# Mutating a minibinder against an actinomycete phosphohydrolase

The site on this phosphohydrolase from Actinomycetes poses a problem of mixed chemistry. Its helices and loops place aliphatic side chains among acids, amides and exposed backbone, so a binder has to cover nonpolar surface while leaving polar groups with either a partner or access to water. The starting design is a helical minibinder of 82 residues. Every structure and effect described here is computed, not measured.

Target sequence: MSQQSYLQIAQDIACNAHLGQTDKAGADYILHPERVAATVRGLGGDDCAVAAAWLHDVLEDCDVTAEDLTAAEIPAQVITAVQAVTKRSGEPLDDYCARVAANPTALLVKRGDLADNTDPARTALLPQDVQERLARKYDRVRTLLGLQA

Starting binder: SRLAGLSPEARRARREFERRQEELLRRQPVVPYTEARVELIAKARIGQFSKLVPPEEQAVTDEESEKQKANVYARVAARAAQ

Each candidate is made from the baseline, the best design so far, and compared with it. Mutations always refer to the binder.

## 1. Y33E/L40Y

Y33E/L40Y is predicted to weaken binding. In the baseline, binder Y33 hydrogen-bonds to target D12, and binder L40 sits among target I13, V64, D68 and L69. The candidate has no reliable pose, so any explanation is an inference: glutamate may repel D12, and tyrosine may be too large for the leucine's place.

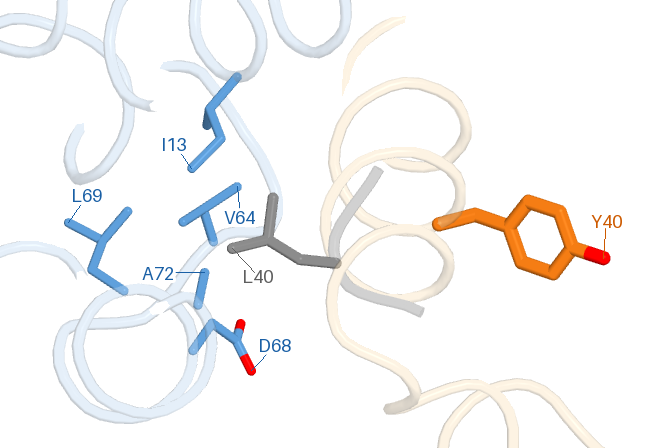
L40Y is overlaid on the baseline pose, with the old side chain gray, the new one orange, and target I13, V64, D68, L69 and A72 blue. In every panel, a dashed line is a polar contact in that particular model; the text counts only contacts that most of the models share.

## 2. Y33N/A36F/I41N

Predicted binding weakens with Y33N/A36F/I41N, and the binder cannot be placed with confidence. Asparagine may be too short to keep the hydrogen bond from binder Y33 to target D12. On the binder's second helix, phenylalanine may crowd target A71, while I41N reduces the nonpolar surface offered to target N16.

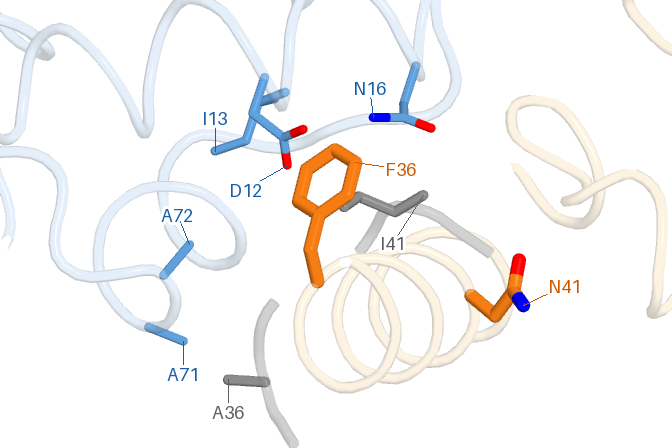
A36F and I41N are overlaid on the baseline pose near target D12, I13, N16, A71 and A72.

## 3. R20G/I41L

R20G/I41L is expected to weaken binding. Glycine removes the side chain that forms a salt bridge with target D28 and may loosen the binder's first helix. Leucine is a milder change beside target N16, but the two effects are not separated, and no dependable pose emerges.

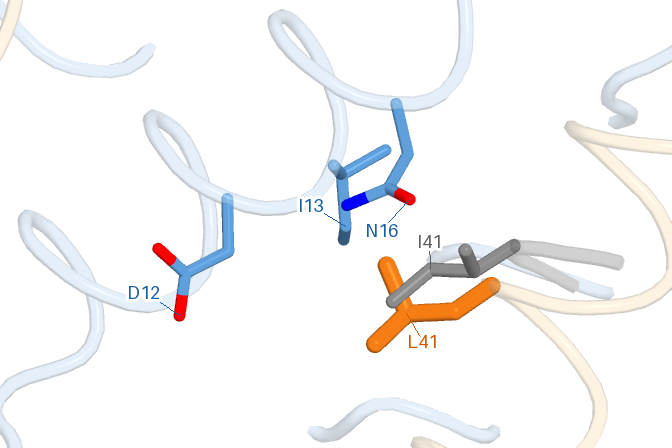
I41L is shown with target D12, I13 and N16.

## 4. F17D/R45A

With F17D/R45A, modelled binding is weaker. Binder F17 originally rests on target L19, and binder R45 lies against target N16 and hydrogen-bonds to it. The new arrangement is uncertain, though aspartate is a poor partner for leucine and an alanine side chain cannot hydrogen-bond.

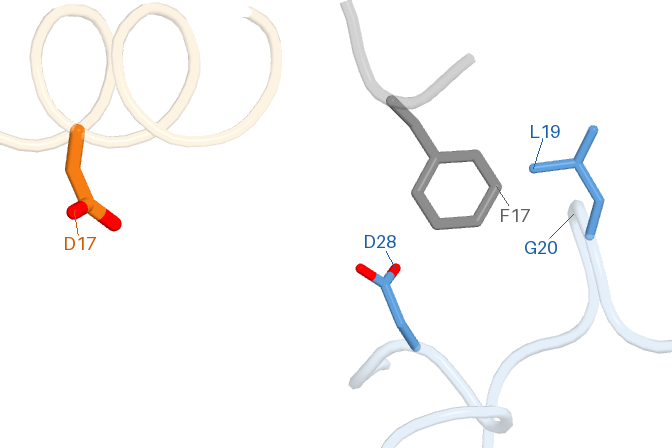
F17D is overlaid on the baseline pose beside target L19, G20 and D28.

## 5. P32R/Q48M

P32R/Q48M weakens predicted binding. In the baseline, binder P32 touches target Q4 from a loop, while binder Q48, on the second helix, hydrogen-bonds to target Q21 and the backbone of target A17. A looser loop or the loss of those bonds could be responsible, but there is no trustworthy pose to check.

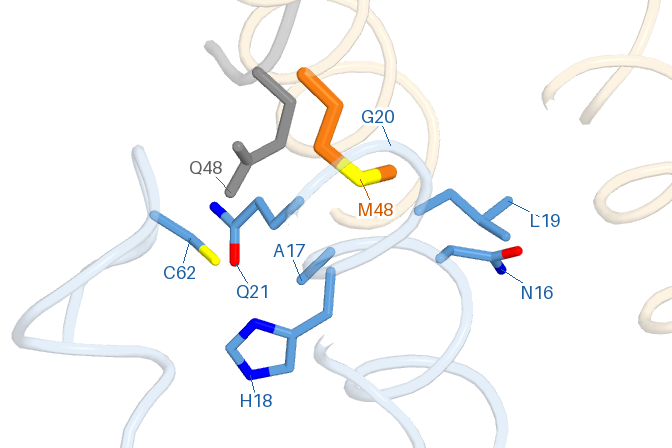
Q48M is shown with target N16 through Q21 and C62.

## 6. K43L/G47L

K43L/G47L is predicted to weaken binding. Binder K43 lies against target D63 and forms a salt bridge with target D68, and binder G47 only grazes D63. The candidate's placement is unresolved, but leucines plausibly suit this acidic patch poorly because they offer its carboxylates no partner.

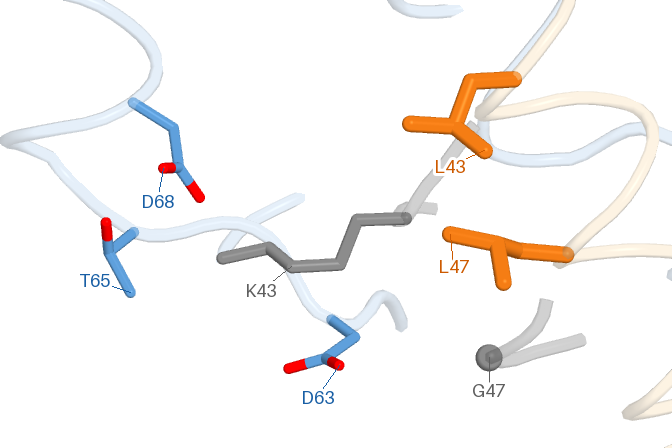
K43L and G47L are overlaid on the baseline pose near target D63, T65 and D68.

## 7. A36L/K43E

For A36L/K43E, the prediction is weaker binding, with no settled pose. Reversing the charge at binder position 43 probably turns attraction to target D68 into repulsion. Leucine may also be too bulky where binder A36 meets target A71.

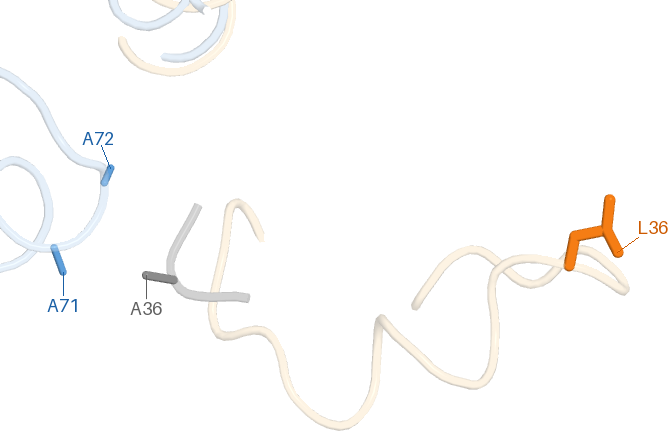
A36L is overlaid on the baseline pose beside target A71 and A72.

## 8. L25H/V31A/R37E

L25H/V31A/R37E weakens computed binding. In the baseline, binder L25 lightly brushes target D12 and N16, binder V31 touches target Q4, and binder R37 lies across target I9, I13 and A72. Adding an acid near an already acidic surface may be unfavorable, although the candidate cannot be positioned reliably and any of its mutations could contribute.

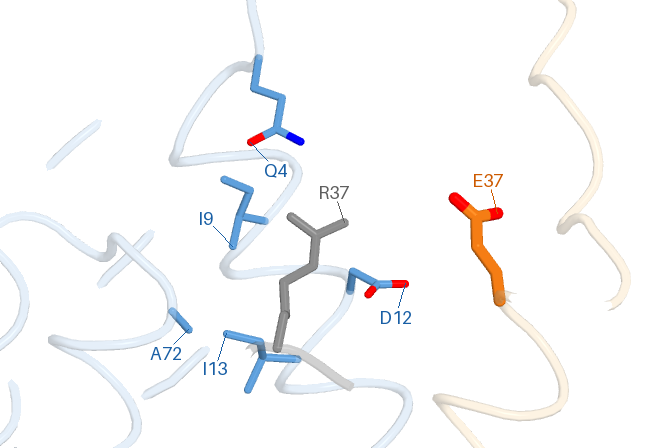
R37E is overlaid on the baseline pose with target Q4, I9, D12, I13 and A72.

## 9. P32R/R37Q

P32R/R37Q is predicted to strengthen binding and becomes the baseline. Binder Q37 gives up the arginine's contact with target I13, stays against I9 and A72, and adds a hydrogen bond to the A72 backbone. Binder R32 loses the proline's contact with target Q4 and finds no lasting replacement. Elsewhere, binder Y33 gains contact with target I9, and binder A44 with target N16. An amide paired with backbone is a plausible source of the gain, but R37Q is not tested alone.

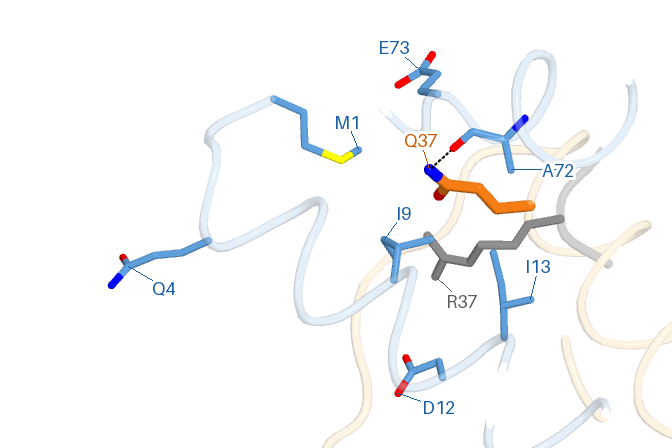
R37Q is shown with target residues including I9, I13, A72 and E73.

## 10. L24F/Q48M/E64F

Binding is expected to weaken with L24F/Q48M/E64F, which yields no reliable pose. Phenylalanine may crowd target C15 and N16, where binder L24 sits, and methionine cannot reproduce the hydrogen bonds from binder Q48 to target A17 and Q21. Binder E64, on the third helix, has no regular target contact to lose.

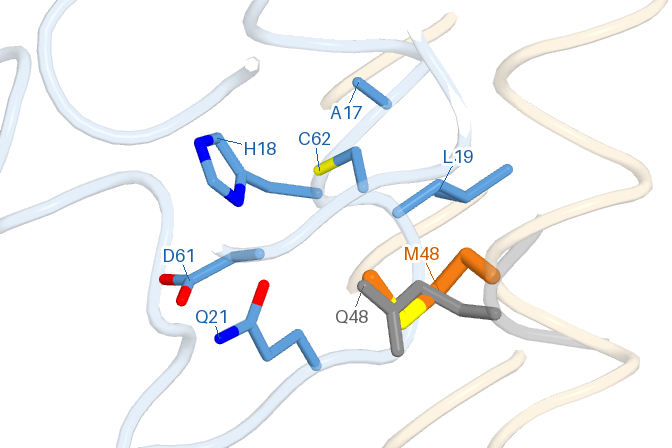
Q48M is shown with target A17, H18, L19, Q21, D61 and C62.

## 11. R20K/R45P/Q48M

R20K/R45P/Q48M is predicted to weaken binding greatly. Lysine keeps the charge of binder R20 but has less reach toward target D28, and the other mutations remove side chains that hydrogen-bond to target N16, A17 and Q21. The pose is uncertain, but proline is a likely culprit because it can disrupt the second helix, which carries much of the interface.

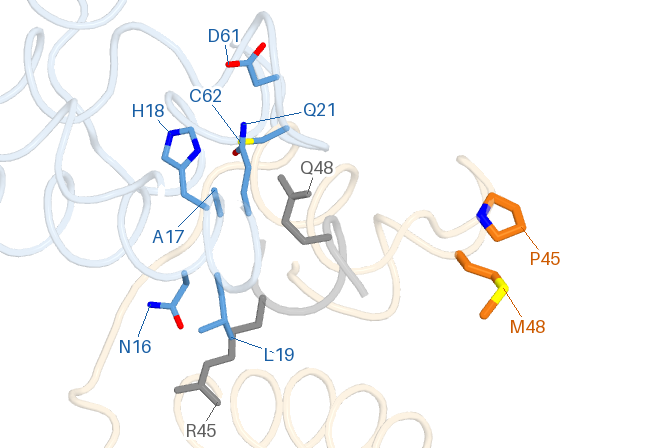
Q48M and R45P are overlaid on the baseline pose near target residues including N16, A17 and Q21.

## 12. E39R/I41L/R45A

E39R/I41L/R45A strengthens predicted binding, and all three mutations are carried forward. Binder L41 covers target D12, I13 and N16 as isoleucine does, while binder A45 loses the hydrogen bond to N16 and scarcely reaches it. Binder position 39 has no persistent contact before or after, although turning an acid into a base may suit the acidic target. Binder K43 gains a salt bridge with target D63, and binder P29 meets target Q8.

I41L and R45A also appear in candidates 3 and 4. Those losses may therefore stem from R20G and F17D, though the background differs.

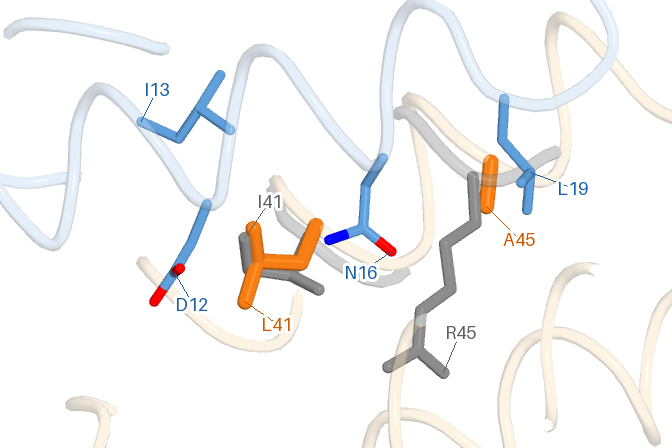
I41L and R45A are shown with target D12, I13, N16 and L19.

## 13. R2N/E64F

Modelled binding is far weaker with R2N/E64F. Neither binder position, one in the N-terminal loop and one on the third helix, holds a steady contact with the target before or after mutation. The contacts do not explain this result.

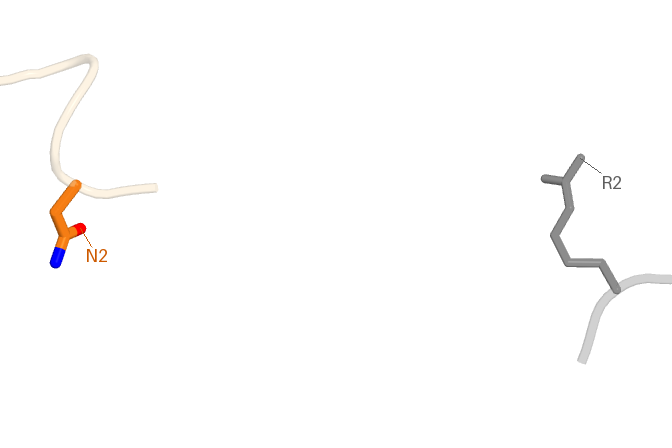
R2N is shown with the baseline binder overlaid on the new pose and no target residue close enough to draw.

## 14. L24F/Q48M

L24F/Q48M is expected to weaken binding sharply. Binder L24 fits against target C15, N16 and L19, where a rigid aromatic ring may not, and Q48M again removes the amide that bonds to target A17 and Q21. No credible pose results, even without the E64F of candidate 10, but the two mutations remain confounded.

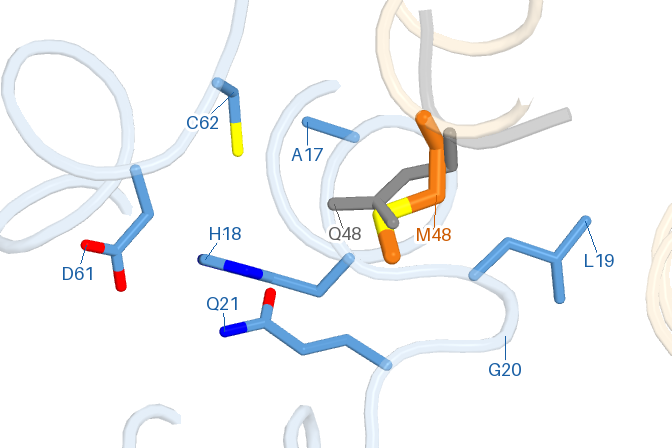
Q48M is shown with target A17 through Q21, D61 and C62.

## 15. L40F/L41I

L40F/L41I greatly weakens predicted binding and leaves the pose undetermined. Binder L40 occupies the patch formed by target I13, V64, D68 and L69, and binder L41 adjoins target D12, I13 and N16. Because earlier baselines accommodate I41, suspicion falls on F40. Together with candidate 1, this suggests that the patch suits leucine better than an aromatic ring.

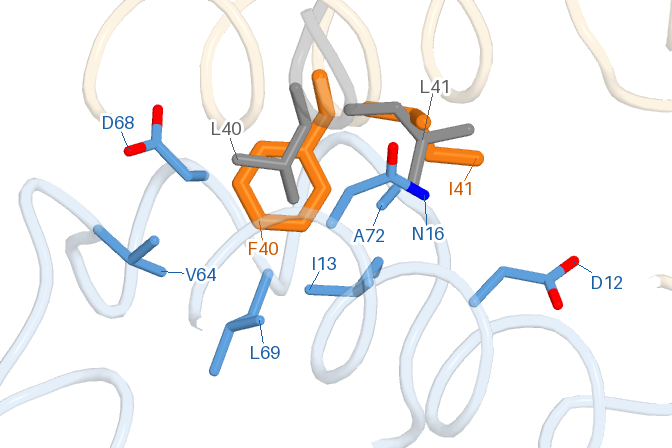
L40F and L41I are shown with target residues including I13, N16, V64, D68 and L69.

## 16. Q48M/S50D

Q48M/S50D is predicted to strengthen binding and becomes the baseline. Binder M48 trades the glutamine's hydrogen bonds and its contact with target L19 for packing against target G20 and Q21, while binder R20 gains contact with L19. Binder position 50 makes no consistent contact as either serine or aspartate.

A flexible nonpolar side chain may fit this target loop well enough to offset the lost bonds. The earlier losses with Q48M may thus reflect its companion mutations, although a contribution from S50D here cannot be excluded.

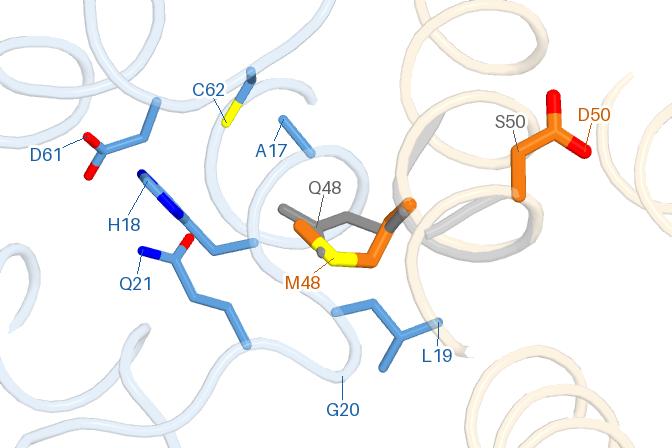
Q48M and S50D are shown with target A17 through Q21, D61 and C62.

## 17. P29K/I46M

With P29K/I46M, computed binding is much weaker. Neither binder position engages the target steadily in the baseline or the candidate. Binder A44 even gains contact with target N16, and binder M48 with target A17 and H18, so the contacts leave the loss unexplained.

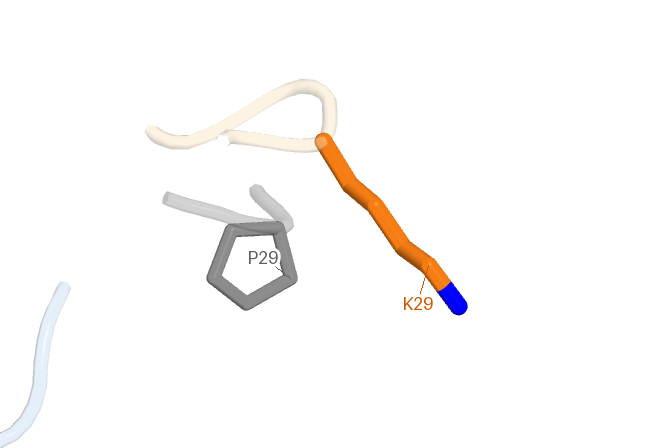
P29K is shown with the baseline binder overlaid on the new pose and no target residue within drawing range.

## 18. R2N/Q68F

R2N/Q68F leaves predicted binding essentially unchanged, and the baseline is kept. Neither binder position has a stable target contact before or after. Binder M48 shifts from target G20 to A17 and H18, while binder L52 picks up G20. The tolerance of R2N here points toward E64F as the liability in candidate 13, without proving it.

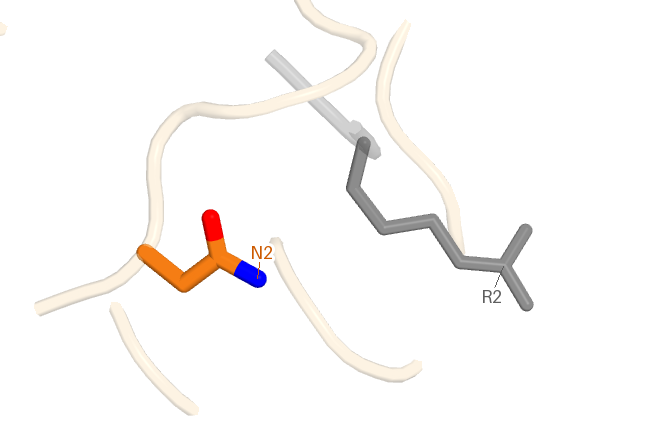
R2N is shown with the baseline binder overlaid on the new pose and no target residue nearby.

## 19. Q37R/M48Q

Q37R/M48Q, which restores two starting residues, is predicted to weaken binding greatly. Binder R37 keeps the contacts with target I9 and A72, including the backbone hydrogen bond, and adds a salt bridge with target E73. Binder Q48 regains its bond to the backbone of target A17 and still touches target Q21, but leaves G20. The added polar interactions may not repay the cost of shedding water. The result supports binder Q37 and M48 as a pair without apportioning credit.

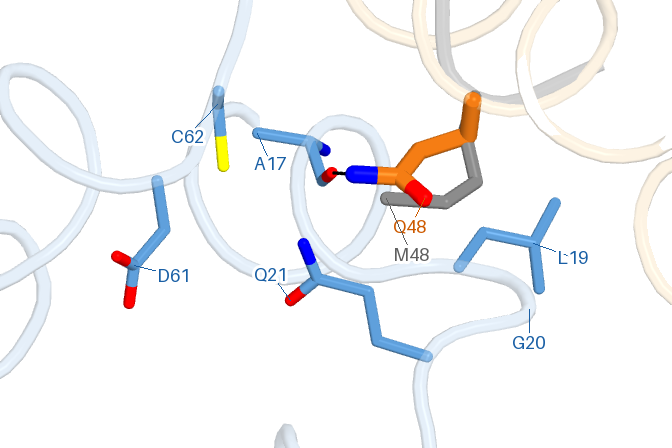
M48Q is shown with target A17, L19, G20, Q21, D61 and C62.

## The resulting design

Candidate 16 is the best design overall and is predicted to bind far more strongly than the start. It carries P32R/R37Q/E39R/I41L/R45A/Q48M/S50D, and its interface is modelled with confidence.

Final binder: SRLAGLSPEARRARREFERRQEELLRRQPVVRYTEAQVRLLAKAAIGMFDKLVPPEEQAVTDEESEKQKANVYARVAARAAQ

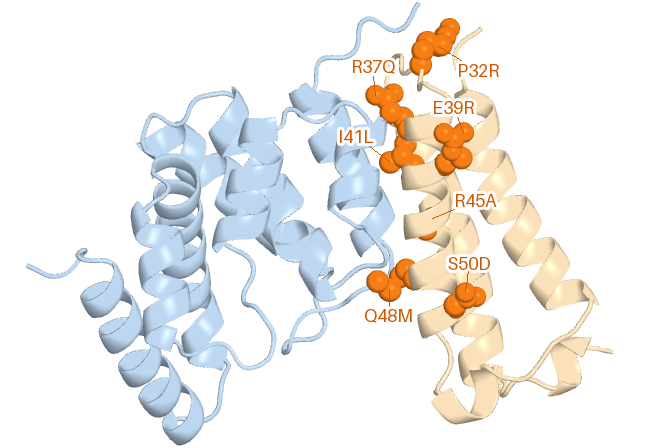
The final complex is shown with the target pale blue, the binder pale orange and the side chains that differ from the start as orange spheres.

## What this target wants from a binder

The predictions favor an aliphatic center on the binder's second helix. Binder L40 lies among target I13, V64, D68 and L69, and binder L41 covers target I13 and N16. The small binder residues A36 and A44 allow a close approach to target A71 and A17, respectively. On either side, the favored combination is a neutral amide at binder position 37, bonded to the backbone of target A72, and methionine at 48, against target G20 and Q21.

Around this center, the favored designs give the target's acidic residues polar partners. Binder R20 and K43 form salt bridges with target D28 and D68, respectively, binder Q28 and Y33 hydrogen-bond to target D12, and binder K51 bonds to the backbone of target D61. From the first helix, binder F17, R20 and Q21 cover target L19, and binder L24 meets target C15 and N16.

The predictions disfavor candidates with aromatic rings at binder positions 24 or 40, bulk at 36, acids at 17, 33, 37 or 43, leucines facing target D63, or helix-destabilizing residues at 20 or 45. Each of these cautions rests on combined mutations. Positions without target contacts are not automatically safe to change, and extra hydrogen bonds or salt bridges do not guarantee stronger predicted binding.